The target is a bacterial BFN domain-containing protein.

Target sequence: MRDMFISDIWSIVKIRHGNAVLLKPRDMDIVIPIFIGTLEMQSILLAREGMSLPRPMTHDLFLNMLNHVNLSIKRVEVFELKDDTFYARLIITGGEYTNEKPLIMDSRPSDAFAVAVRKKCPIFTASPVIEQAGIPIDFFMDTFEEDADDKNKSLLEQLEQAVAEEEYEQAAEIRDLIRKLEDDADAPDTSLQD

Starting nanobody, numbered sequentially along the chain: EVQLAESGGGLVEPGGSLRLSCAASGRTSSILQMGWGRQAPGKQRELVATIPSDGRIKYVDSVKGRFTISRDNAKNTVYLQMNSLKPEDTAVYYCNAVYESEKGQLRNSWGQGTQVTVSS

Co-folded model of the target and the binder:
């Protein structure tokens, strides 16, 4: 029998093995590190930190499409670890889909997390996944604490810098457009500045 | 993949001793930590002693001073010396390894378990 345990994204870390979401079942002193790609990690971090880009990301677009067709993600589940690959699924209701007969959609864990953070829907983890990949929190912190601490600061700094650079590039584009429209006659005289 | 084989369980009187052994095989170079867990009837499995590859040994409070975990440097084998055994130590004891898989995931491996019974 496969029990499901409500879980939280405990932390998102970069360690020497890669970028990991640390998935933590509530009431258990374990985490499940799930390694994901850099772009997927950035999508999850942006949503979790409340940061936005000027254009919708793919996960935002996906959720907008579901909303337009009156479907909603009720929960996500990390339900299987097979051949060293974590499997997740989205449980979707609305329209003809009910709590008893939902739409079940296959998903990578990274995508499931990205939509779960945006939708603020529950994440569940199946008992076989916990048994096969659950790592005591104390062991994880003792083994990867120094590495994770440095990489976490770097991840947040890199994300903040990327957001700032995106905003800076757009501000520069807007300024150039305004100059073209206003025929900027006040260009600085470099001989006076010297 | 890492496989684990335990031995050494049995029946012992209170105050007695047992020594458990666990040999690791397979991708043993990927092991980050070995240890011992136990599961008493009707209870959740708990880790009681761990020995990471870098040597910081840990015990739960209930076994400190009575149990000693050790490792054979050459054989990827860990031992659990259990002294001053109490009826409360009765459980199935499982060997555990935390290892890095070929795809870079952090995984557990558990052995089949060996019964330890402490009774009068």
């Amino acid at each position: 029998m496969r029990d499901m345990f409500i879980s939280d994204i405990w932390s998102i870390v970069k360690i020497r093995h890669g970028n990991a979401v640390l998935l933590k079942p509530r009431d258990m002193d374990i985490v499940i590190p799930i390694f994901i790609g850099t772009l997927e990690m950035q999508s999850i971090l942006l949503a979790r930190e409340g940061m936005s880009l000027p254009r919708p990301m793919t996960h935002d677009l996906f959720l907008n499409m579901l909303n337009h067709v009156n479907l909603s993600i009720k929960r996500v589940e990390v339900f299987e670890l097979k051949d060293d690959t974590f499997y997740a699924r989205l449980i979707i209701t609305g329209g003809e889909y009910t709590n008893e007969k939902p739409l079940i959609m296959d998903s990578r864990p990274s995508d499931a997390f990205a939509v779960a953070v945006r939708k603020k829907c529950p994440i569940f983890t199946a008992s076989p996944v916990i048994e096969q990949a659950g790592i005591p929190i104390d062991f994880f912190m003792d083994t990867f604490e120094e590495d994770a601490d440095d990489k976490n600061k770097s991840l947040l700094e890199q994300l903040e810098q990327a957001v700032a650079e995106e905003e800076y590039e757009q501000a520069a584009e807007i300024r150039d457009l305004i100059r073209k429209l206003e025929d900027d006659a006040d260009a600085p005289d470099t001989s006076l500045q010297d | 993949e890492v496989q684990l084989a335990e031995s050494g369980g049995g029946l012992v009187e209170p105050g007695g001793s047992l020594r458990l052994s666990c040999a690791a095989s397979g991708r043993t170079s990927s092991i980050l930590q070995m240890g011992w867990g136990r599961q008493a009837p009707g209870k959740q499995r708990e880790l009681v002693a761990t020995i990471p590859s870098d040597g910081r040994i840990k015990y739960v409070d209930s076994v400190k001073g009575r149990f000693t975990i050790s490792r054979d440097n050459a054989k990827n084998t860990v031992y659990l010396q259990m002294n001053s055994l109490k009826p409360e130590d009765t459980a199935v004891y499982y060997c555990n390894a935390v290892y890095e898989s070929e795809k870079g995931q952090l995984r557990n491996s558990w052995g089949q378990g060996t019964q330890v019974t402490v009774s009068s």

All structures and outcomes here are computed predictions, and none comes from an experiment.

Problem: Trial 1 mutates the binder's CDR3, Q to G at position 105 and R to T at position 107. How does it compare with the starting design?

Solution: The pair is predicted to be strongly deleterious, and the variant cannot be placed reliably. Q105 originally rests against target D84 and F86, while R107 touches L81, forms a salt bridge with D84 and hydrogen-bonds to Q132. The shorter, uncharged replacements probably cannot sustain this network, though their effects are not separated.

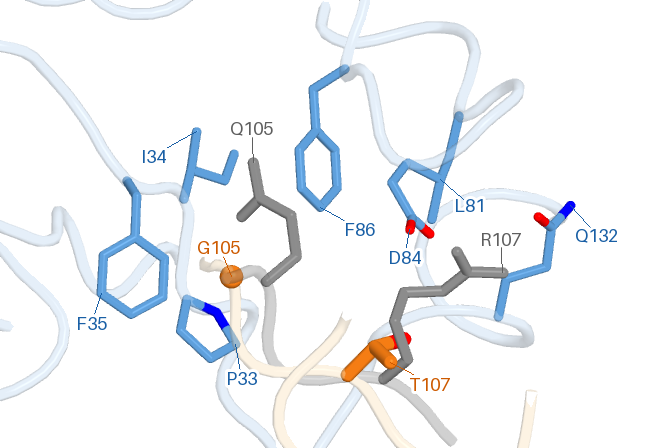
Q to G at position 105 and R to T at position 107 near target L81, D84, F86 and Q132, with old side chains gray, new ones orange and target residues blue. In every panel, a dashed line is a polar contact in that particular model; the description keeps to bonds found in a majority of the models.

Problem: Trial 2 changes L to R at position 106 in CDR3. What follows?

Solution: It is predicted to bind far worse, with no dependable placement. L106 nestles among target P33, F35, F140 and F144, a hydrophobic pocket where burying a charge is likely costly.

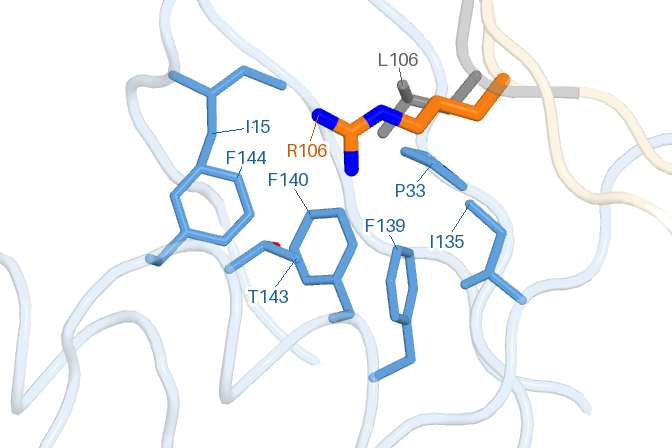
L to R at position 106, with target P33, I135, F140 and F144.

Problem: What does Q to R at position 33, in CDR1, do in trial 3?

Solution: The mutation is predicted to be neutral. Q33 lies against target F139, whereas R33 reaches D142 and T143, hydrogen-bonding to the backbone of the former and to the latter. The new contacts may simply offset the lost one. The starting design remains the running best.

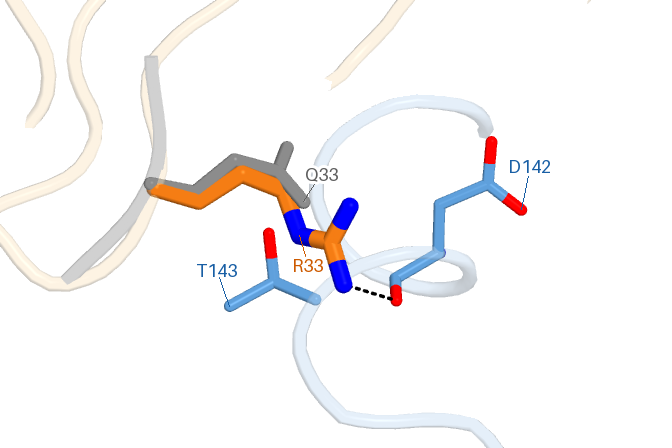
Q to R at position 33, with target D142 and T143 and the old binder overlaid on the new pose.

Problem: Trial 4 combines P to T at position 52 in CDR2 with Y to S at position 99 in CDR3. What is the effect?

Solution: The predicted effect is negative, and the binding arrangement becomes uncertain. Neither original residue touches the target consistently, so contacts offer no explanation. Either might help shape its loop.

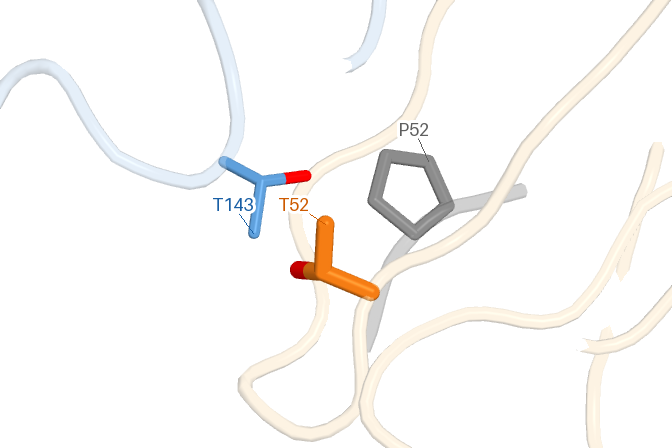
P to T at position 52, with target T143.

Problem: Trial 5 makes the CDR3 mutations G to N at position 104 and N to T at position 108. How do they fare?

Solution: They come out ahead in the prediction and are carried forward in the new running best. G104 only grazes target H17 and F35, while N104 settles against H17. T108 keeps the hydrogen bonds that N108 makes to the backbone of target Q132 and G134. Elsewhere, binder E100 gains a salt bridge with target R16, and binder Q105 leaves F86. This trial alone cannot apportion the credit.

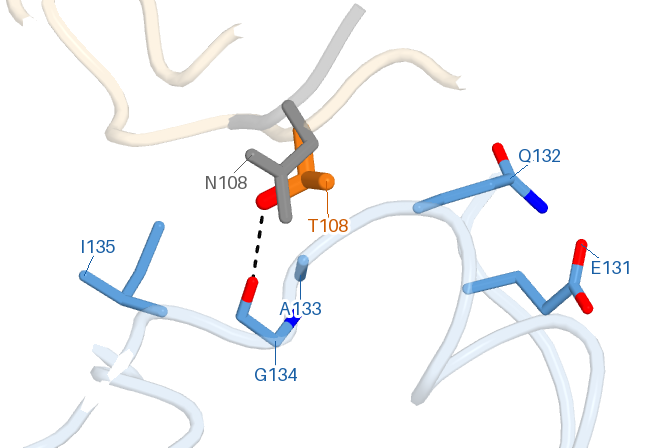
N to T at position 108, alongside target E131 through I135.

Problem: In trial 6, CDR3 receives N to P at position 104 and R to F at position 107. How does this compare with the running best?

Solution: The pair is predicted to be highly deleterious. P104 merely brushes target H17 and F35. F107 lies against target L81, D84, F86 and A133 but cannot make the salt bridge or side-chain hydrogen bonds of R107. The salt bridges from binder R45 to target E131 and binder E100 to target R16 also disappear. Lost polar pairing may be responsible, as may proline's constraint on the loop.

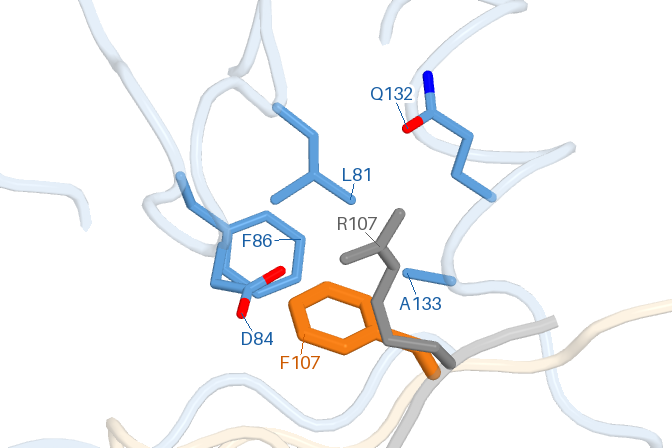
R to F at position 107, among target L81, D84, F86, Q132 and A133.

Problem: What happens with V to I at position 98, in CDR3, in trial 7?

Solution: The variant is predicted to bind worse. Both side chains touch target I135 and F139, but the extra bulk may nudge the binder aside. Binder Q33 moves from F139 to T143, and the framework loses its contacts from R45 to target E131 and from L47 to target P136.

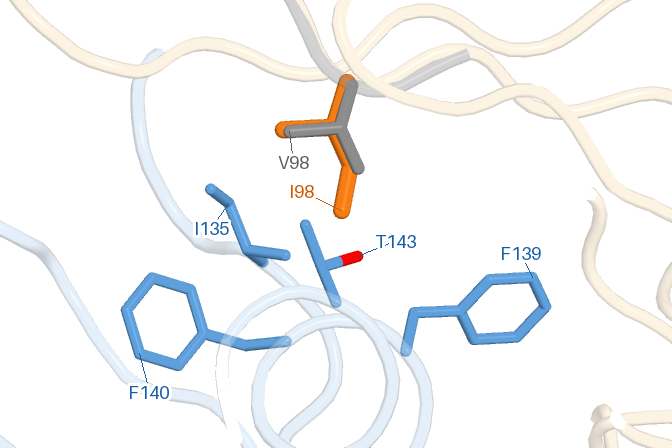
V to I at position 98, near target I135 and F139, with the old binder overlaid on the new pose.

Problem: Trial 8 applies Y to S at position 99 by itself. What results?

Solution: It comes out far behind in the prediction, without a trustworthy binding arrangement. Y99 has no lasting target contact, so its ring may instead support the shape of CDR3. That would also fit trial 4.

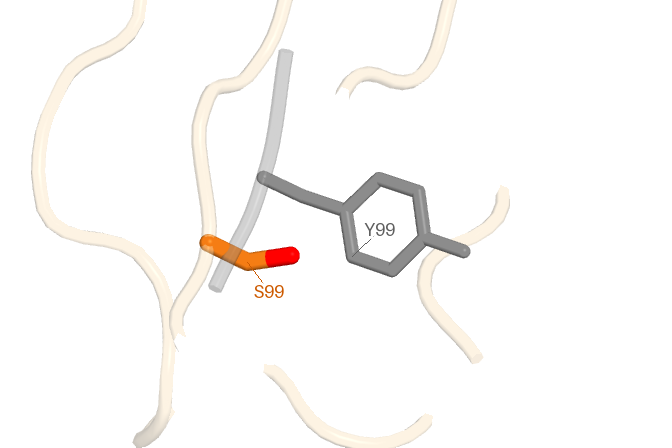
Y to S at position 99, with no target residue close enough to draw.

Problem: How does K to E at position 58, in CDR2, fare in trial 9?

Solution: The predicted effect is strongly negative, and the binder's position is unresolved. K58 forms a salt bridge with target D142, near the equally acidic D138. Reversing its charge probably turns attraction into repulsion.

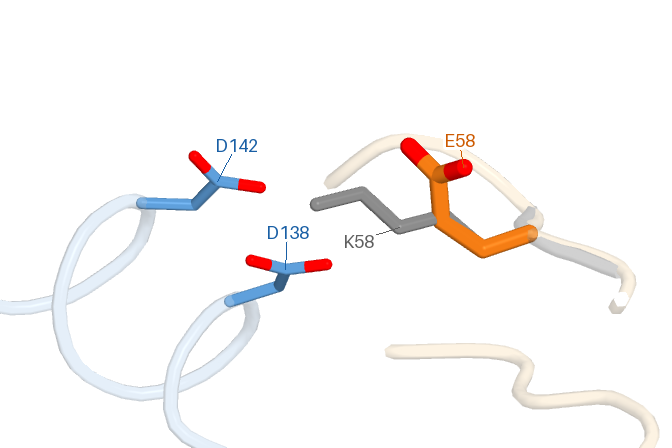
K to E at position 58, near target D138 and D142, with the variant overlaid on the earlier pose.

Problem: Trial 10 pairs R to H at position 107 with T to N at position 108. What does this do?

Solution: The design is predicted to bind much worse and has no reliable placement. Histidine is shorter than arginine and mostly uncharged, so it may fail to link target D84 and Q132. Position 108, which bonds to the backbone of target Q132 and G134, could contribute too.

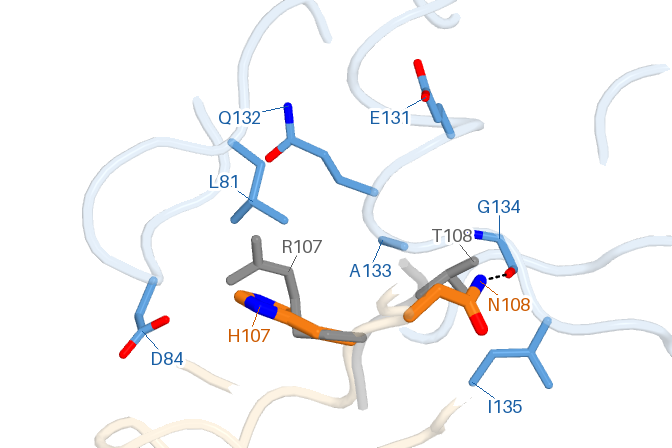
R to H at position 107 and T to N at position 108, with target L81, D84, Q132 and G134.

Problem: Trial 11 makes only T to N at position 108. Where does it land?

Solution: It comes out behind in the prediction. N108 keeps the bond to target G134 and touches I135, but loses the backbone pairing with Q132. The binder shifts, breaking the salt bridge from its R45 to target E131. With N104 present, threonine is therefore preferred, perhaps because its branched side chain favors an extended backbone. The larger loss in trial 10 suggests that H107 adds its own cost.

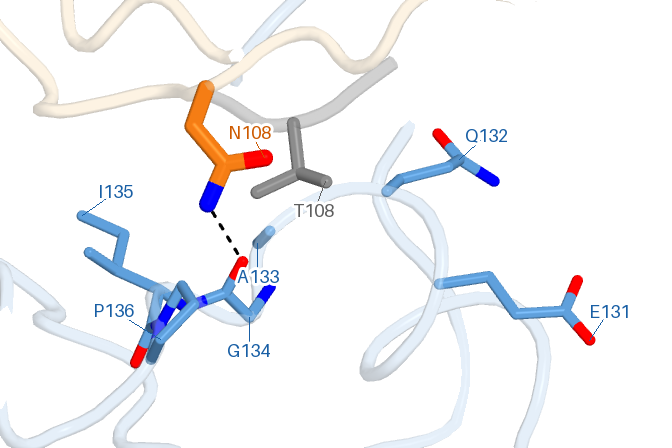
T to N at position 108, alongside target E131 through P136.

Problem: What is the effect of S to H at position 101, in CDR3, in trial 12?

Solution: The mutation is predicted to be markedly deleterious. H101 still hydrogen-bonds to target D84, but its bulk appears to rearrange the loop. Binder E102 comes near the like-charged D84, binder E100 loses its hydrogen bond to target H17, and binder K103 loses its bond to the D83 backbone. New contacts from binder N104 evidently do not compensate.

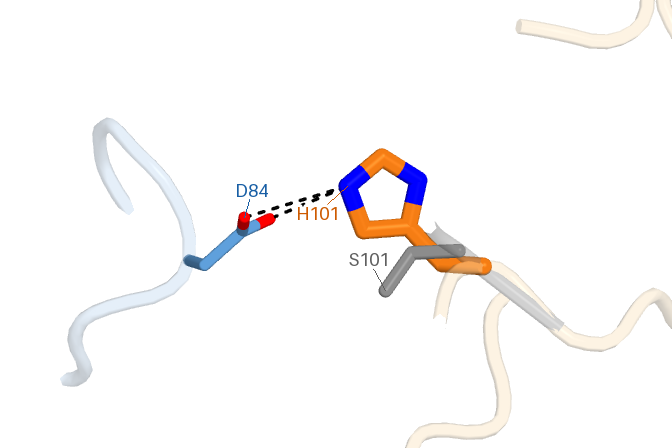
S to H at position 101, with target D84.

Problem: Trial 13 changes Q to M at position 33. How does it compare?

Solution: The mutation is predicted to be beneficial and joins the running best. Where Q33 touches target F139, M33 lies against both P136 and F139. A flexible, nonpolar side chain plausibly suits these rings better than polar glutamine or the arginine of trial 3.

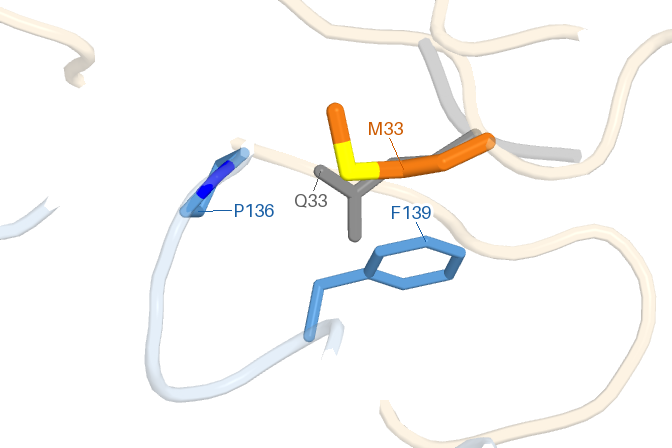
Q to M at position 33, with target P136 and F139.

Problem: What does L to I at position 32, in CDR1, do in trial 14?

Solution: The variant is predicted to bind far worse. Both residues touch target F139, and binder Q105 even regains its contact with F86, so the contacts do not account for the loss. Isoleucine's branch near the backbone might disturb CDR1.

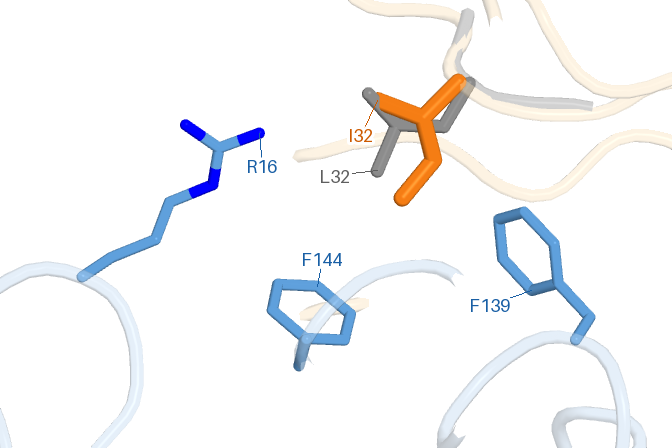
L to I at position 32, with target R16, F139 and F144.

Problem: Trial 15 combines S to D at position 101 with L to H at position 106. What follows?

Solution: The predicted effect is sharply negative, with no convincing placement. D101 would put a negative charge where S101 hydrogen-bonds to target D84. H106 would bring a polar ring into the largely hydrophobic pocket that L106 fills. Either could be responsible.

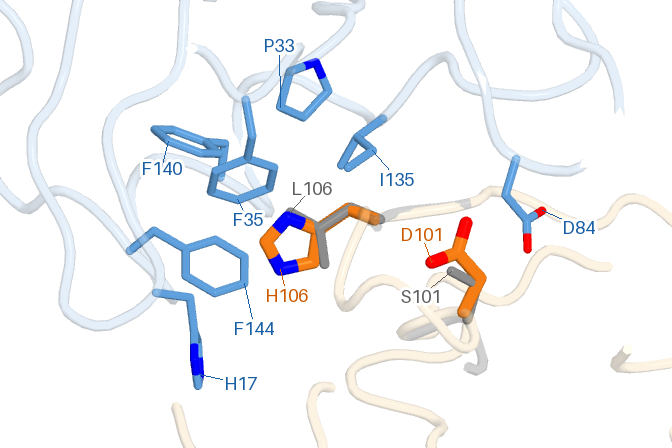
S to D at position 101 and L to H at position 106, with target D84, P33, F35, F140 and F144.

The overall best is the design from trial 13, carrying M33, N104 and T108. It is predicted to bind far better than the start, with a confidently modelled interface.

Final sequence: EVQLAESGGGLVEPGGSLRLSCAASGRTSSILMMGWGRQAPGKQRELVATIPSDGRIKYVDSVKGRFTISRDNAKNTVYLQMNSLKPEDTAVYYCNAVYESEKNQLRTSWGQGTQVTVSS

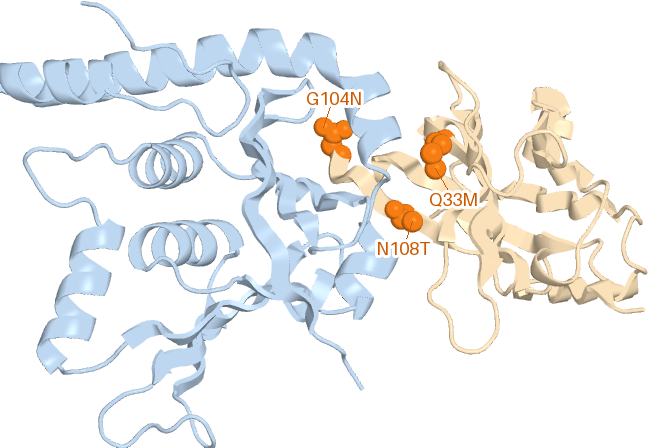
The final complex, with the target pale blue, the binder pale orange and the side chains that differ from the start as orange spheres.

The predictions favor a binder that covers this target's hydrophobic surfaces with well-fitted nonpolar side chains. Binder L106 fills the pocket of target P33, F35, I135, F140 and F144. Binder L32, M33 and V98 gather around target F139, with M33 also reaching P136. Shape matters, since isoleucine is disfavored at both 32 and 98.

Around these surfaces, the predictions favor complementary charges and hydrogen bonds. Binder K58 meets target D138 and D142, binder R45 meets E131, and binder E100 meets R16 and H17, with binder N104 also against H17. Target D84 is best served by a long, positive R107 and a small, polar S101, while binder T108 bonds to the backbone of target Q132 and G134.

The predictions argue against charge in the pocket at binder position 106, an acid at 58, bulk at 101, and trimming Y99, even though it makes no steady contact. Every variant that replaces R107 also falls far behind, although each carries a second mutation.